# Substitutions in a minibinder against interleukin 34

The target is interleukin 34 from Neognathae.

Target sequence: MQQGYAAVLCVLAVLGLEAAAPGECELTRLLQDKLQYEMRLQYMKHYFPIDYTVQVQYEEVLRPSNITRLRNGTVSEAALRYLWFHVSSQAVLRIREVLPEKHPSWKYTQELCQLFDALGEEYSKYRQTDVETVVADLVKLIHSAGAESRSKAVRPKALLDNCLKVMRMLYGVPCELGIRMGGPTLGKAGAIQAGPVPHHGTCSLCSGRWEST

Starting binder sequence: MNYEEMNKEYEEEFEAARRKAAELRKAGKPSKAAEAEYRRAQERFYSKYSAEDIIEFLNRRREQ

The predicted pose of the binder on its target:
């Protein structure tokens, strides 16, 4: 059993993927349920005025092509997950700020905010220093490409559509594979993400270097 | 709830907000100014009705 788990971790490392924590996987599963198509359509488009937009910073992080580009570079999965979390939680907060509490979408938006808050707490348990440094560098890189691009007008449903798409890219297969292996406590666990993956050389996970914590 | 009366108020309120937002964009004002017009319209309209009436109203509008 331990060697089977180590083999999975080795495959993830060879494919350039990092395991996601079980708590992150549970919360992203809850987010996926909340972000079902009918809910996004009803609460983020039908209940909003026609052509309504919200100003959101760094919305390009929520575009799958940009995540793929960063993943093919040197950006770790943990950094991409935190970057996605940071931008997505800010986007949902912006949507809440434009809604009066009596609006039928307010409670739905607040529940999304609460799930992102819980996800933020899960993330802070494991790695703070390395992830924040990489995120700060990525934000600077995004800003240097368009230094004036501090916010853009985006439709609320389009924000959540892209939020869900990227979430599935970062948490789909890694979380599904970890559940099937019945993985022990490792701190961060997950399954592979399909896509063009550079070769990462010899897998060190097969030596048992990643232990439960 | 009187759907036809509520719908008339909805269309008048949000058409006025749409026109004000368009004028602000033409004048080069910040995007947040247009957002504020829609937020004020939402506050004025939804404050008049119960949560149950608002949901019933919006669902009936969707069916049309």
């Amino acid at each position: 059993m331990q060697q089977g788990y180590a083999a999975v971790l080795c495959v993830l490392a060879v494919l350039g993927l990092e395991a996601a924590a079980p708590g992150e996987c549970e919360l992203t599963r809850l987010l996926q349920d909340k972000l079902q198509y009918e809910m996004r359509l009803q609460y983020m488009k039908h209940y909003f005025p026609i052509d309504y937009t919200v100003q959101v910073q760094y919305e390009e992080v929520l575009r799958p092509s940009n995540i793929t580009r960063l993943r093919n570079g040197t950006v770790s999965e943990a950094a991409l997950r935190y970057l996605w979390f940071h931008v997505s939680s800010q986007a949902v907060l912006r949507i809440r700020e434009v809604l009066p509490e009596k609006h039928p979408s307010w409670k739905y938006t607040q529940e999304l905010c609460q799930l992102f808050d819980a996800l933020g707490e899960e993330y802070s348990k494991y790695r703070q220093t390395d992830v924040e440094t990489v995120v700060a560098d990525l934000v600077k890189l995004i800003h240097s490409a368009g230094a004036e691009s501090r916010s853009k007008a985006v439709r609320p449903k389009a924000l959540l559509d892209n939020c869900l798409k990227v979430m599935r890219m970062l948490y789909g297969v890694p979380c599904e594979l970890g559940i099937r292996m019945g993985g022990p406590t490792l701190g961060k666990a997950g399954a592979i993400q399909a896509g063009p993956v550079p070769h990462h050389g010899t897998c060190s996970l097969c030596s048992g270097r990643w232990e439960s914590t | 709830m009187n759907y036809e009366e509520m719908n008339k108020e909805y269309e008048e309120e949000f058409e006025a907000a749409r026109r004000k937002a368009a004028e602000l964009r033409k004048a080069g004002k910040p995007s947040k100014a247009a957002e504020a017009e829609y937020r004020r319209a939402q506050e004025r309209f939804y404050s008049k009705y119960s949560a149950e009436d608002i949901i019933e109203f919006l669902n009936r509008r969707r069916e049309q």

All structures and outcomes here are computed predictions, and none comes from a laboratory measurement.

## Step 1

Q: Binder F14 rests on target P49, and binder L58 on target Y47 and P104. What follows from F to I at position 14 and L to V at position 58?

A: Predicted affinity falls, so the starting design stays. The variant cannot be placed reliably on the target. Smaller, β-branched side chains may fit these helical sites poorly, though neither substitution is tested alone.

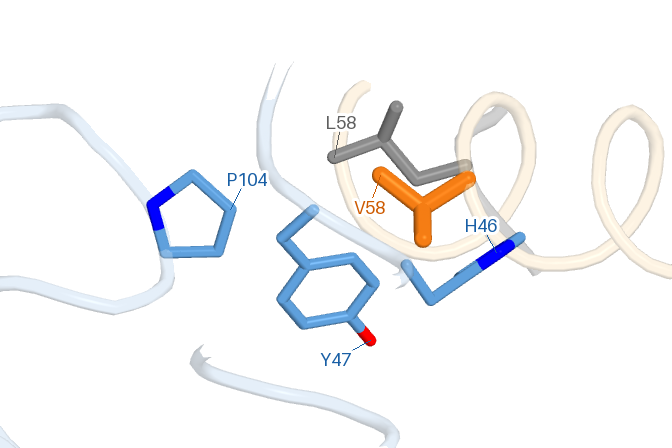
L to V at position 58, overlaid on the earlier pose near target H46, Y47 and P104, with the old side chain gray, the new one orange and target residues blue. Each close-up shows one of several predicted models, with close polar atoms joined by dashes; the description keeps to bonds found in a majority of the models.

## Step 2

Q: Binder R25 has no stable target contact, while R39 hydrogen-bonds to the target backbone at E97 and L99, and binder Q42 bonds to target V98's backbone and touches P100. What do R to T at position 25, R to K at position 39 and Q to F at position 42 do?

A: Predicted affinity rises sharply, and all three are carried forward. Binder F42 nestles among target F48, P49, V98, L99, P100 and H103. Binder K39 touches target V98, and binder T25 has no lasting contact. Burying a ring in this largely nonpolar patch probably outweighs the lost hydrogen bonds, although this step cannot apportion credit.

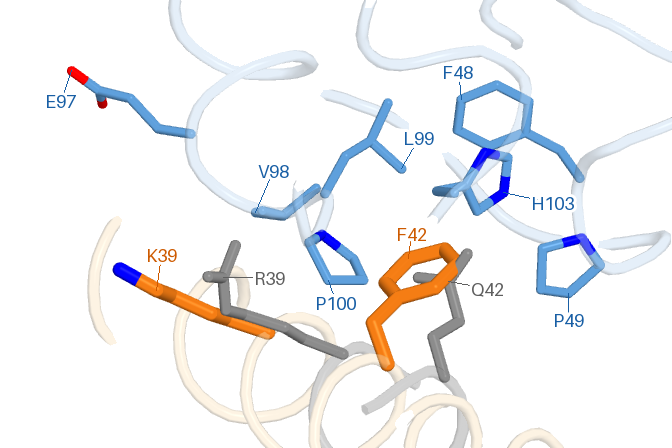
Q to F at position 42 and R to K at position 39, with target F48, P49, E97 to P100 and H103.

## Step 3

Q: Binder F14 touches target P49, binder Y46 contacts target P100 and hydrogen-bonds to K102 and H103, and binder A51 meets target K102. How do F to Q at position 14, Y to F at position 46 and A to Q at position 51 fare?

A: The set is predicted to be harmful and is dropped. Binder Q14 still touches target P49, and binder Q51 bonds to target K102's backbone, but position 46 loses target P100 and the H103 hydrogen bond. The missing hydroxyl or the more polar position 14 could be responsible.

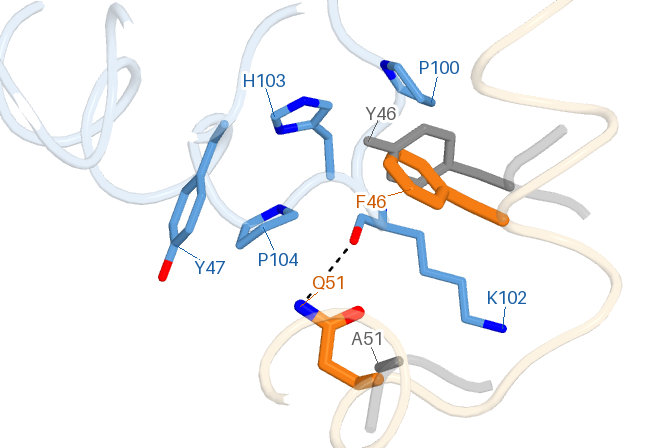
Y to F at position 46 and A to Q at position 51, near target P100, K102 and H103.

## Step 4

Q: Binder Y38, K39 and A51 lie against target Y52, V98 and K102, respectively. What happens with Y to F at position 38, K to R at position 39 and A to E at position 51?

A: Predicted affinity falls steeply, leaving step 2 as the best design so far. Each new side chain keeps its predecessor's partner, so the contacts do not explain the loss.

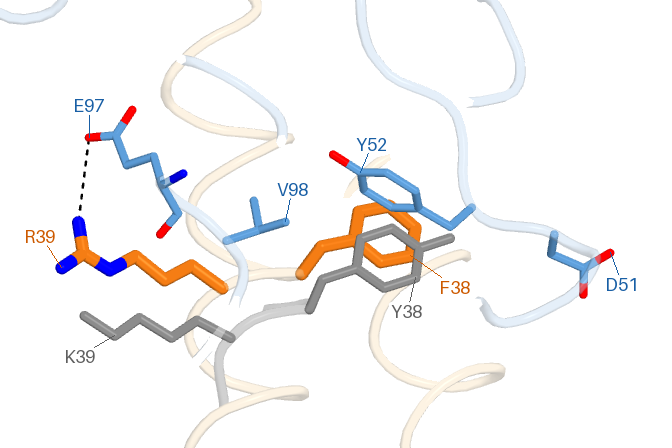
K to R at position 39 and Y to F at position 38, with target D51, Y52, E97 and V98.

## Step 5

Q: Binder F14 sits on target P49, and binder A51 on target K102. What comes of F to L at position 14 and A to S at position 51?

A: This pair is predicted to be harmful and is set aside. Binder L14 keeps target P49, binder S51 only grazes target K102, and binder F42 loses target L99 and H103. Slacker packing is a plausible cause, from either substitution or both.

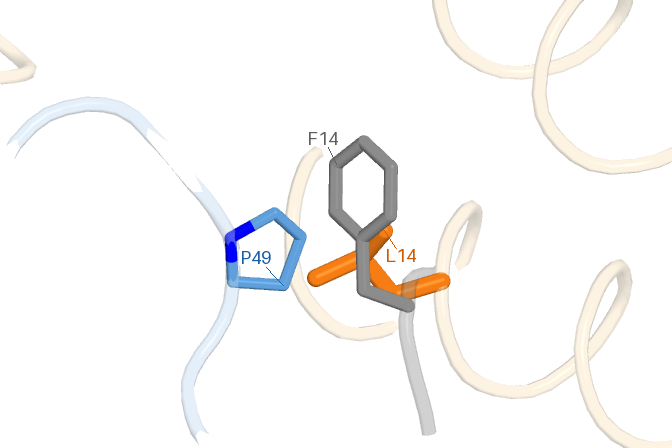
F to L at position 14, beside target P49.

## Step 6

Q: In the binder's first helix, Y10 leans on target P49. What is the effect of Y to Q at position 10?

A: Predicted affinity falls, and tyrosine stays. Glutamine hardly reaches target P49, suggesting that a broad aromatic face covers the proline ring better than a flexible polar chain does.

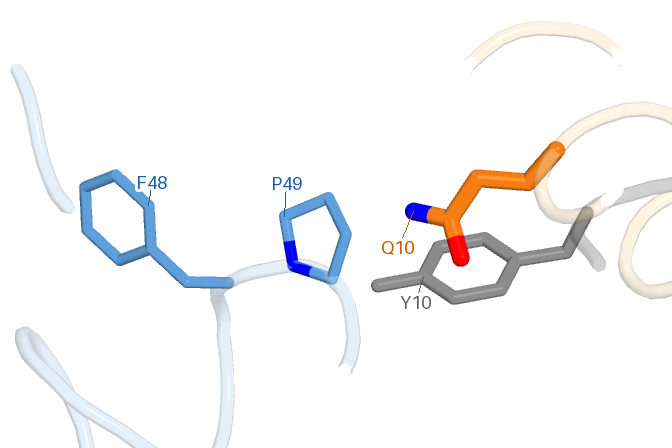
Y to Q at position 10, near target F48 and P49.

## Step 7

Q: Binder F42, in the second helix, contacts target F48, P49, V98, L99, P100 and H103. How does F to R at position 42 fare?

A: It is predicted to be very harmful and is discarded. No reliable bound arrangement emerges, perhaps because burying a charge among mostly nonpolar residues is costly.

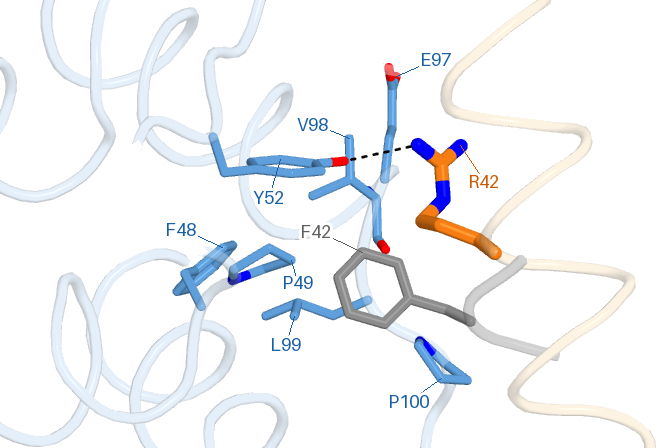
F to R at position 42, with target F48, P49, Y52 and E97 to P100.

## Step 8

Q: Binder K32 only brushes target R94. What does K to R at position 32 do?

A: The substitution is predicted to be helpful and joins the best design so far. Binder R32 lies against target R94 despite their like charges, and binder L58 gains contact with target H103. Flat guanidinium groups can stack, which may offset the repulsion.

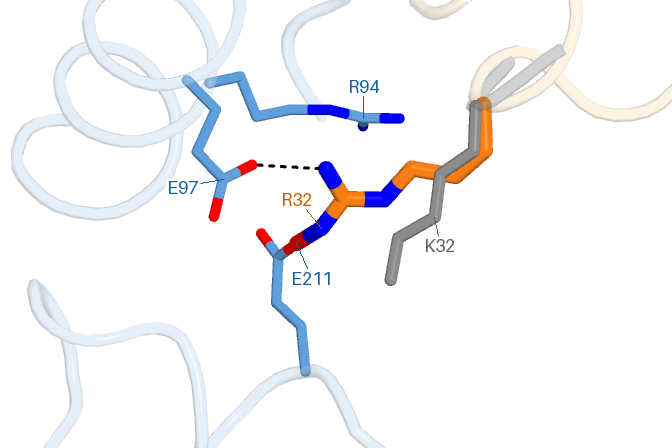
K to R at position 32, near target R94, E97 and E211.

## Step 9

Q: Binder F42 occupies the patch formed by target F48, P49, V98 to P100 and H103. What follows from F to M at position 42?

A: Predicted affinity falls a long way, so F42 remains. Methionine keeps target P49, L99, P100 and H103 but misses F48 and V98. Being hydrophobic seems insufficient here without the breadth and rigidity of a ring.

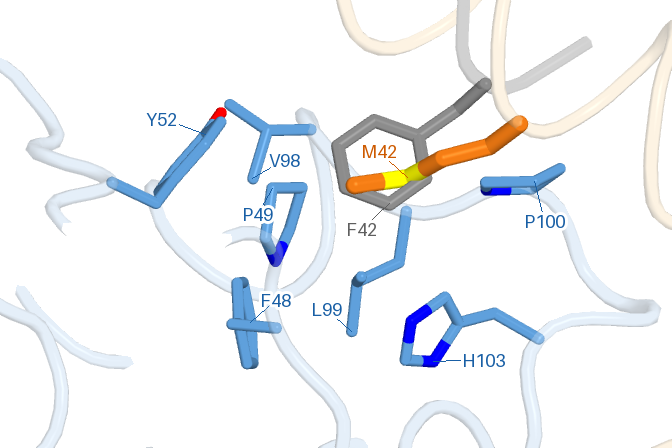
F to M at position 42, among target F48, P49, Y52, V98 to P100 and H103.

## Step 10

Q: Binder E35 forms a salt bridge with target R94, and binder K39 touches target V98. What happens with E to Y at position 35 and K to R at position 39?

A: Together they are predicted to be harmful, and neither is kept. Binder Y35 hydrogen-bonds to the target backbone at R94 and V98 and touches E97 and V98, while binder R39 bonds to target E97's backbone. These additions may not repay the lost salt bridge, though the arginine could also contribute.

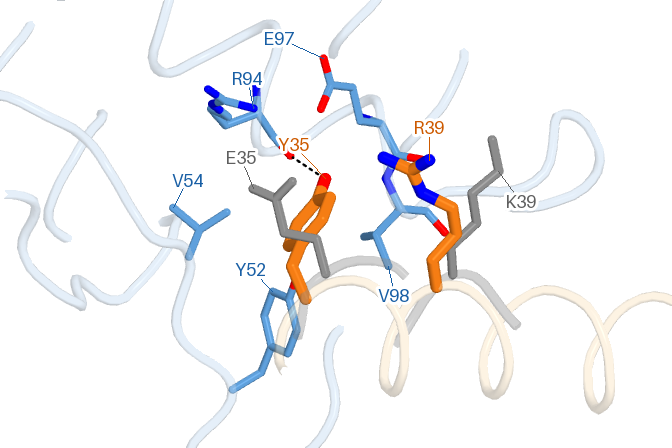
E to Y at position 35 and K to R at position 39, near target R94, E97 and V98.

## Step 11

Q: The ring of binder F42 meets target F48, P49, V98 to P100 and H103. What is the effect of F to E at position 42?

A: There is a large fall in predicted affinity, and the variant is dropped. Glutamate retains only target P100, and binder Y10 and Y46 lose their contacts with target P49 and P100, respectively. A carboxylate prefers water and probably leaves the patch poorly filled.

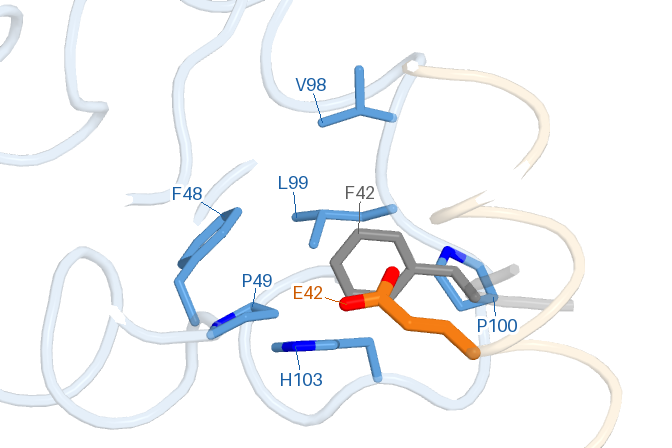
F to E at position 42, with target F48, P49, V98 to P100 and H103.

## Step 12

Q: Binder S31 touches target Q55 and hydrogen-bonds to R94, while binder Y38 rests on target Y52. How do S to E at position 31 and Y to F at position 38 fare?

A: They are predicted to be strongly harmful, so the best design so far is unchanged. Contacts with target Q55 and Y52 persist, but position 31 no longer bonds to R94. That bond may matter, as may the Y38 hydroxyl, also removed in step 4, but neither is isolated.

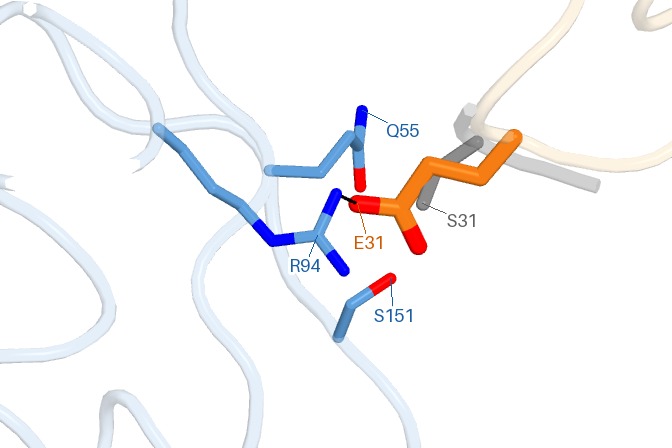
S to E at position 31, near target Q55, R94 and S151.

## Step 13

Q: Binder Y38 lies against target Y52. What comes of Y to L at position 38?

A: Predicted affinity falls sharply, and Y38 is retained. Leucine still reaches target Y52, but binder S31 loses its hydrogen bond to target R94. Since both variants containing F38 also fared poorly, the site may favor tyrosine's full shape, hydroxyl included.

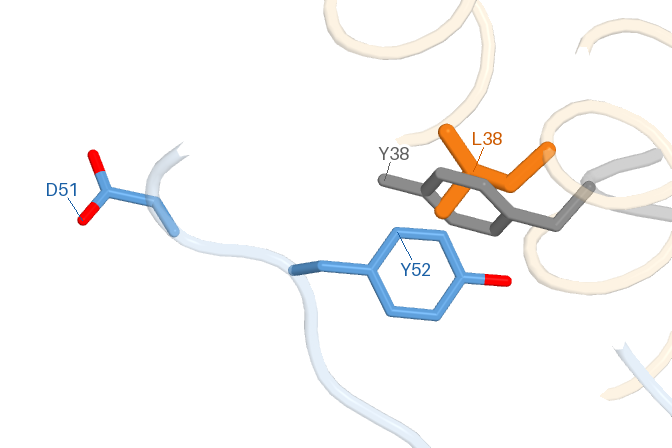
Y to L at position 38, beside target D51 and Y52.

## Step 14

Q: Target F48, P49, V98 to P100 and H103 surround binder F42. What does F to K at position 42 do?

A: Lysine is predicted to be highly harmful and is not adopted. The modelled complex is too uncertain for contacts to be read. As with arginine and glutamate, a charged group probably suits this nonpolar site badly.

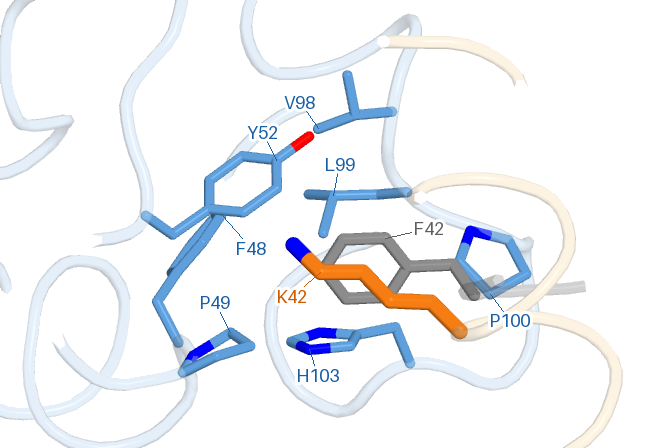
F to K at position 42, among target F48, P49, Y52, V98 to P100 and H103.

## Step 15

Q: Binder E43 has no consistent target partner, and binder L58 touches target Y47, H103 and P104. What follows from E to H at position 43 and L to F at position 58?

A: Predicted affinity rises, and both enter the best design so far. Binder H43 meets target P100. Binder F58 covers target Y47 and P104 and bonds through its backbone to target H46, though binder N59 loses its hydrogen bond to target Y47. Either new ring, or both, may improve the packing.

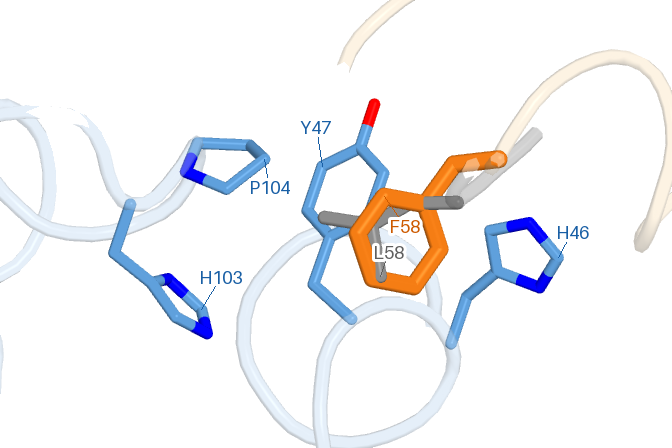
L to F at position 58, with target H46, Y47, H103 and P104.

## Step 16

Q: Binder F42 now reaches target Y52 as well as its earlier patch, and binder F58 contacts target H46, Y47 and P104. What happens with F to G at position 42 and F to Y at position 58?

A: Predicted affinity falls heavily, so both phenylalanines stay. No dependable placement is found. Glycine removes the central side chain and tends to destabilize helices, which could suffice as an explanation, while the tyrosine's own effect is unknown.

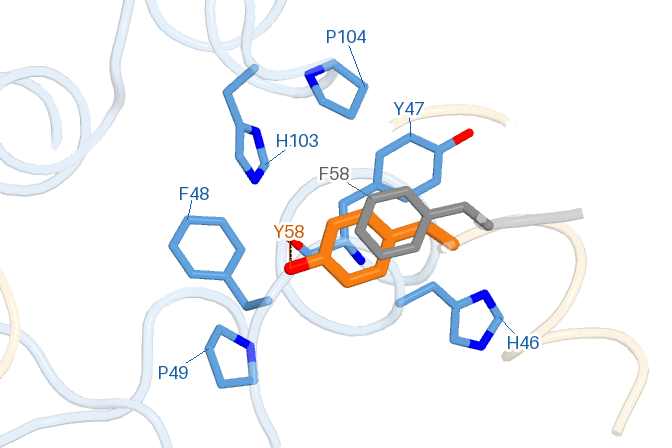
F to Y at position 58, near target H46 to P49, H103 and P104.

## Step 17

Q: Binder R32 lies against target R94 and now forms a salt bridge with E97, while binder H43 touches target P100. How do R to K at position 32 and H to M at position 43 fare?

A: The pair is predicted to be very harmful and is discarded. Binder M43 keeps target P100, but binder K32 scarcely meets target R94 and lacks the bridge to E97. This fits the preference for arginine in step 8, although methionine may add to the loss.

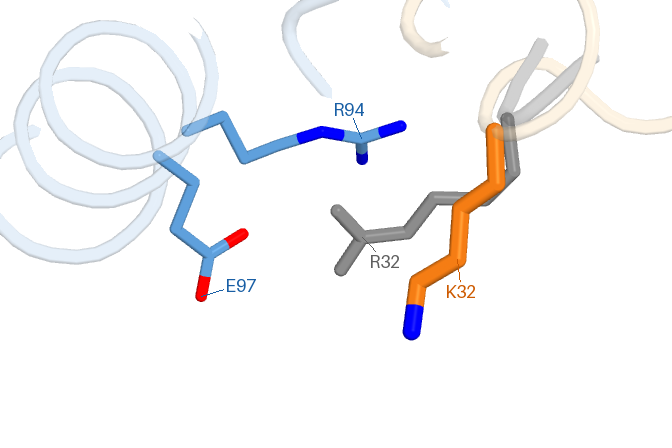
R to K at position 32, beside target R94 and E97.

## Step 18

Q: Binder K39 touches target V98, the backbone of binder loop residue Y49 bonds to target K102, and binder I54 rests on target K102 and P104. What comes of K to M at position 39, Y to L at position 49 and I to L at position 54?

A: Predicted affinity falls greatly, and none is kept. Without a trustworthy modelled complex, contacts cannot show which substitution matters or why.

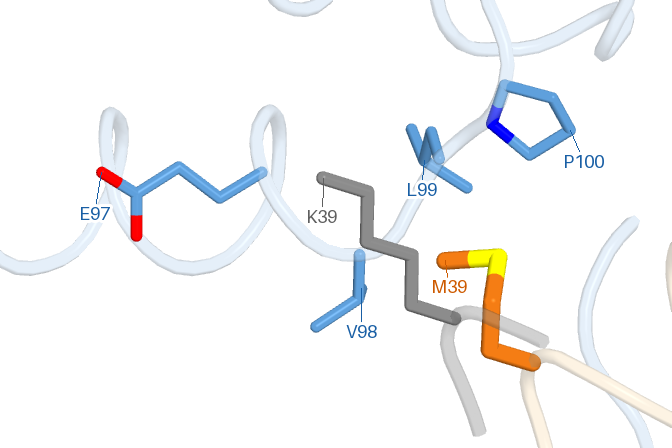
K to M at position 39, near target E97, V98, L99 and P100.

## The final design

The overall best is the design from step 15, with predicted affinity far above that of the start. It carries R to T at position 25, K to R at position 32, R to K at position 39, Q to F at position 42, E to H at position 43 and L to F at position 58.

Final binder sequence: MNYEEMNKEYEEEFEAARRKAAELTKAGKPSRAAEAEYKRAFHRFYSKYSAEDIIEFFNRRREQ

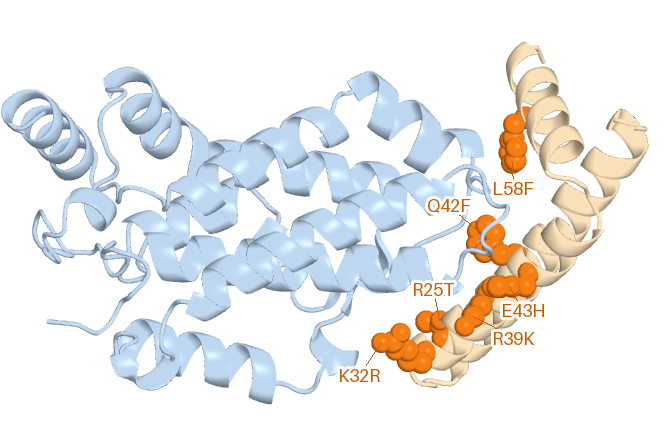
The whole final complex, with the target pale blue, the binder pale orange and side chains that differ from the start as orange spheres.

## What this target wants from a binder

The predictions most clearly favor phenylalanine at binder position 42, filling the patch of target F48, P49, Y52, V98, L99, P100 and H103. Single substitutions also support tyrosine at position 38 against target Y52, tyrosine at position 10 near target P49, and arginine at position 32 beside target R94 and E97.

Evidence from combined substitutions is less certain. It favors binder S31 and E35 as polar partners for target R94, binder K39 against target V98, and rings at binder F14, H43, Y46 and F58 over target P49, P100, H103, Y47 and P104.

The predictions argue against charged residues or methionine at position 42, leucine at position 38 and glutamine at position 10. More tentatively, they disfavor glycine at position 42, smaller side chains at positions 14 and 58, and removing the hydroxyl from Y38 or Y46. Overall, they appear to reward well-fitted aromatic packing more than extra hydrogen bonds to the target's backbone.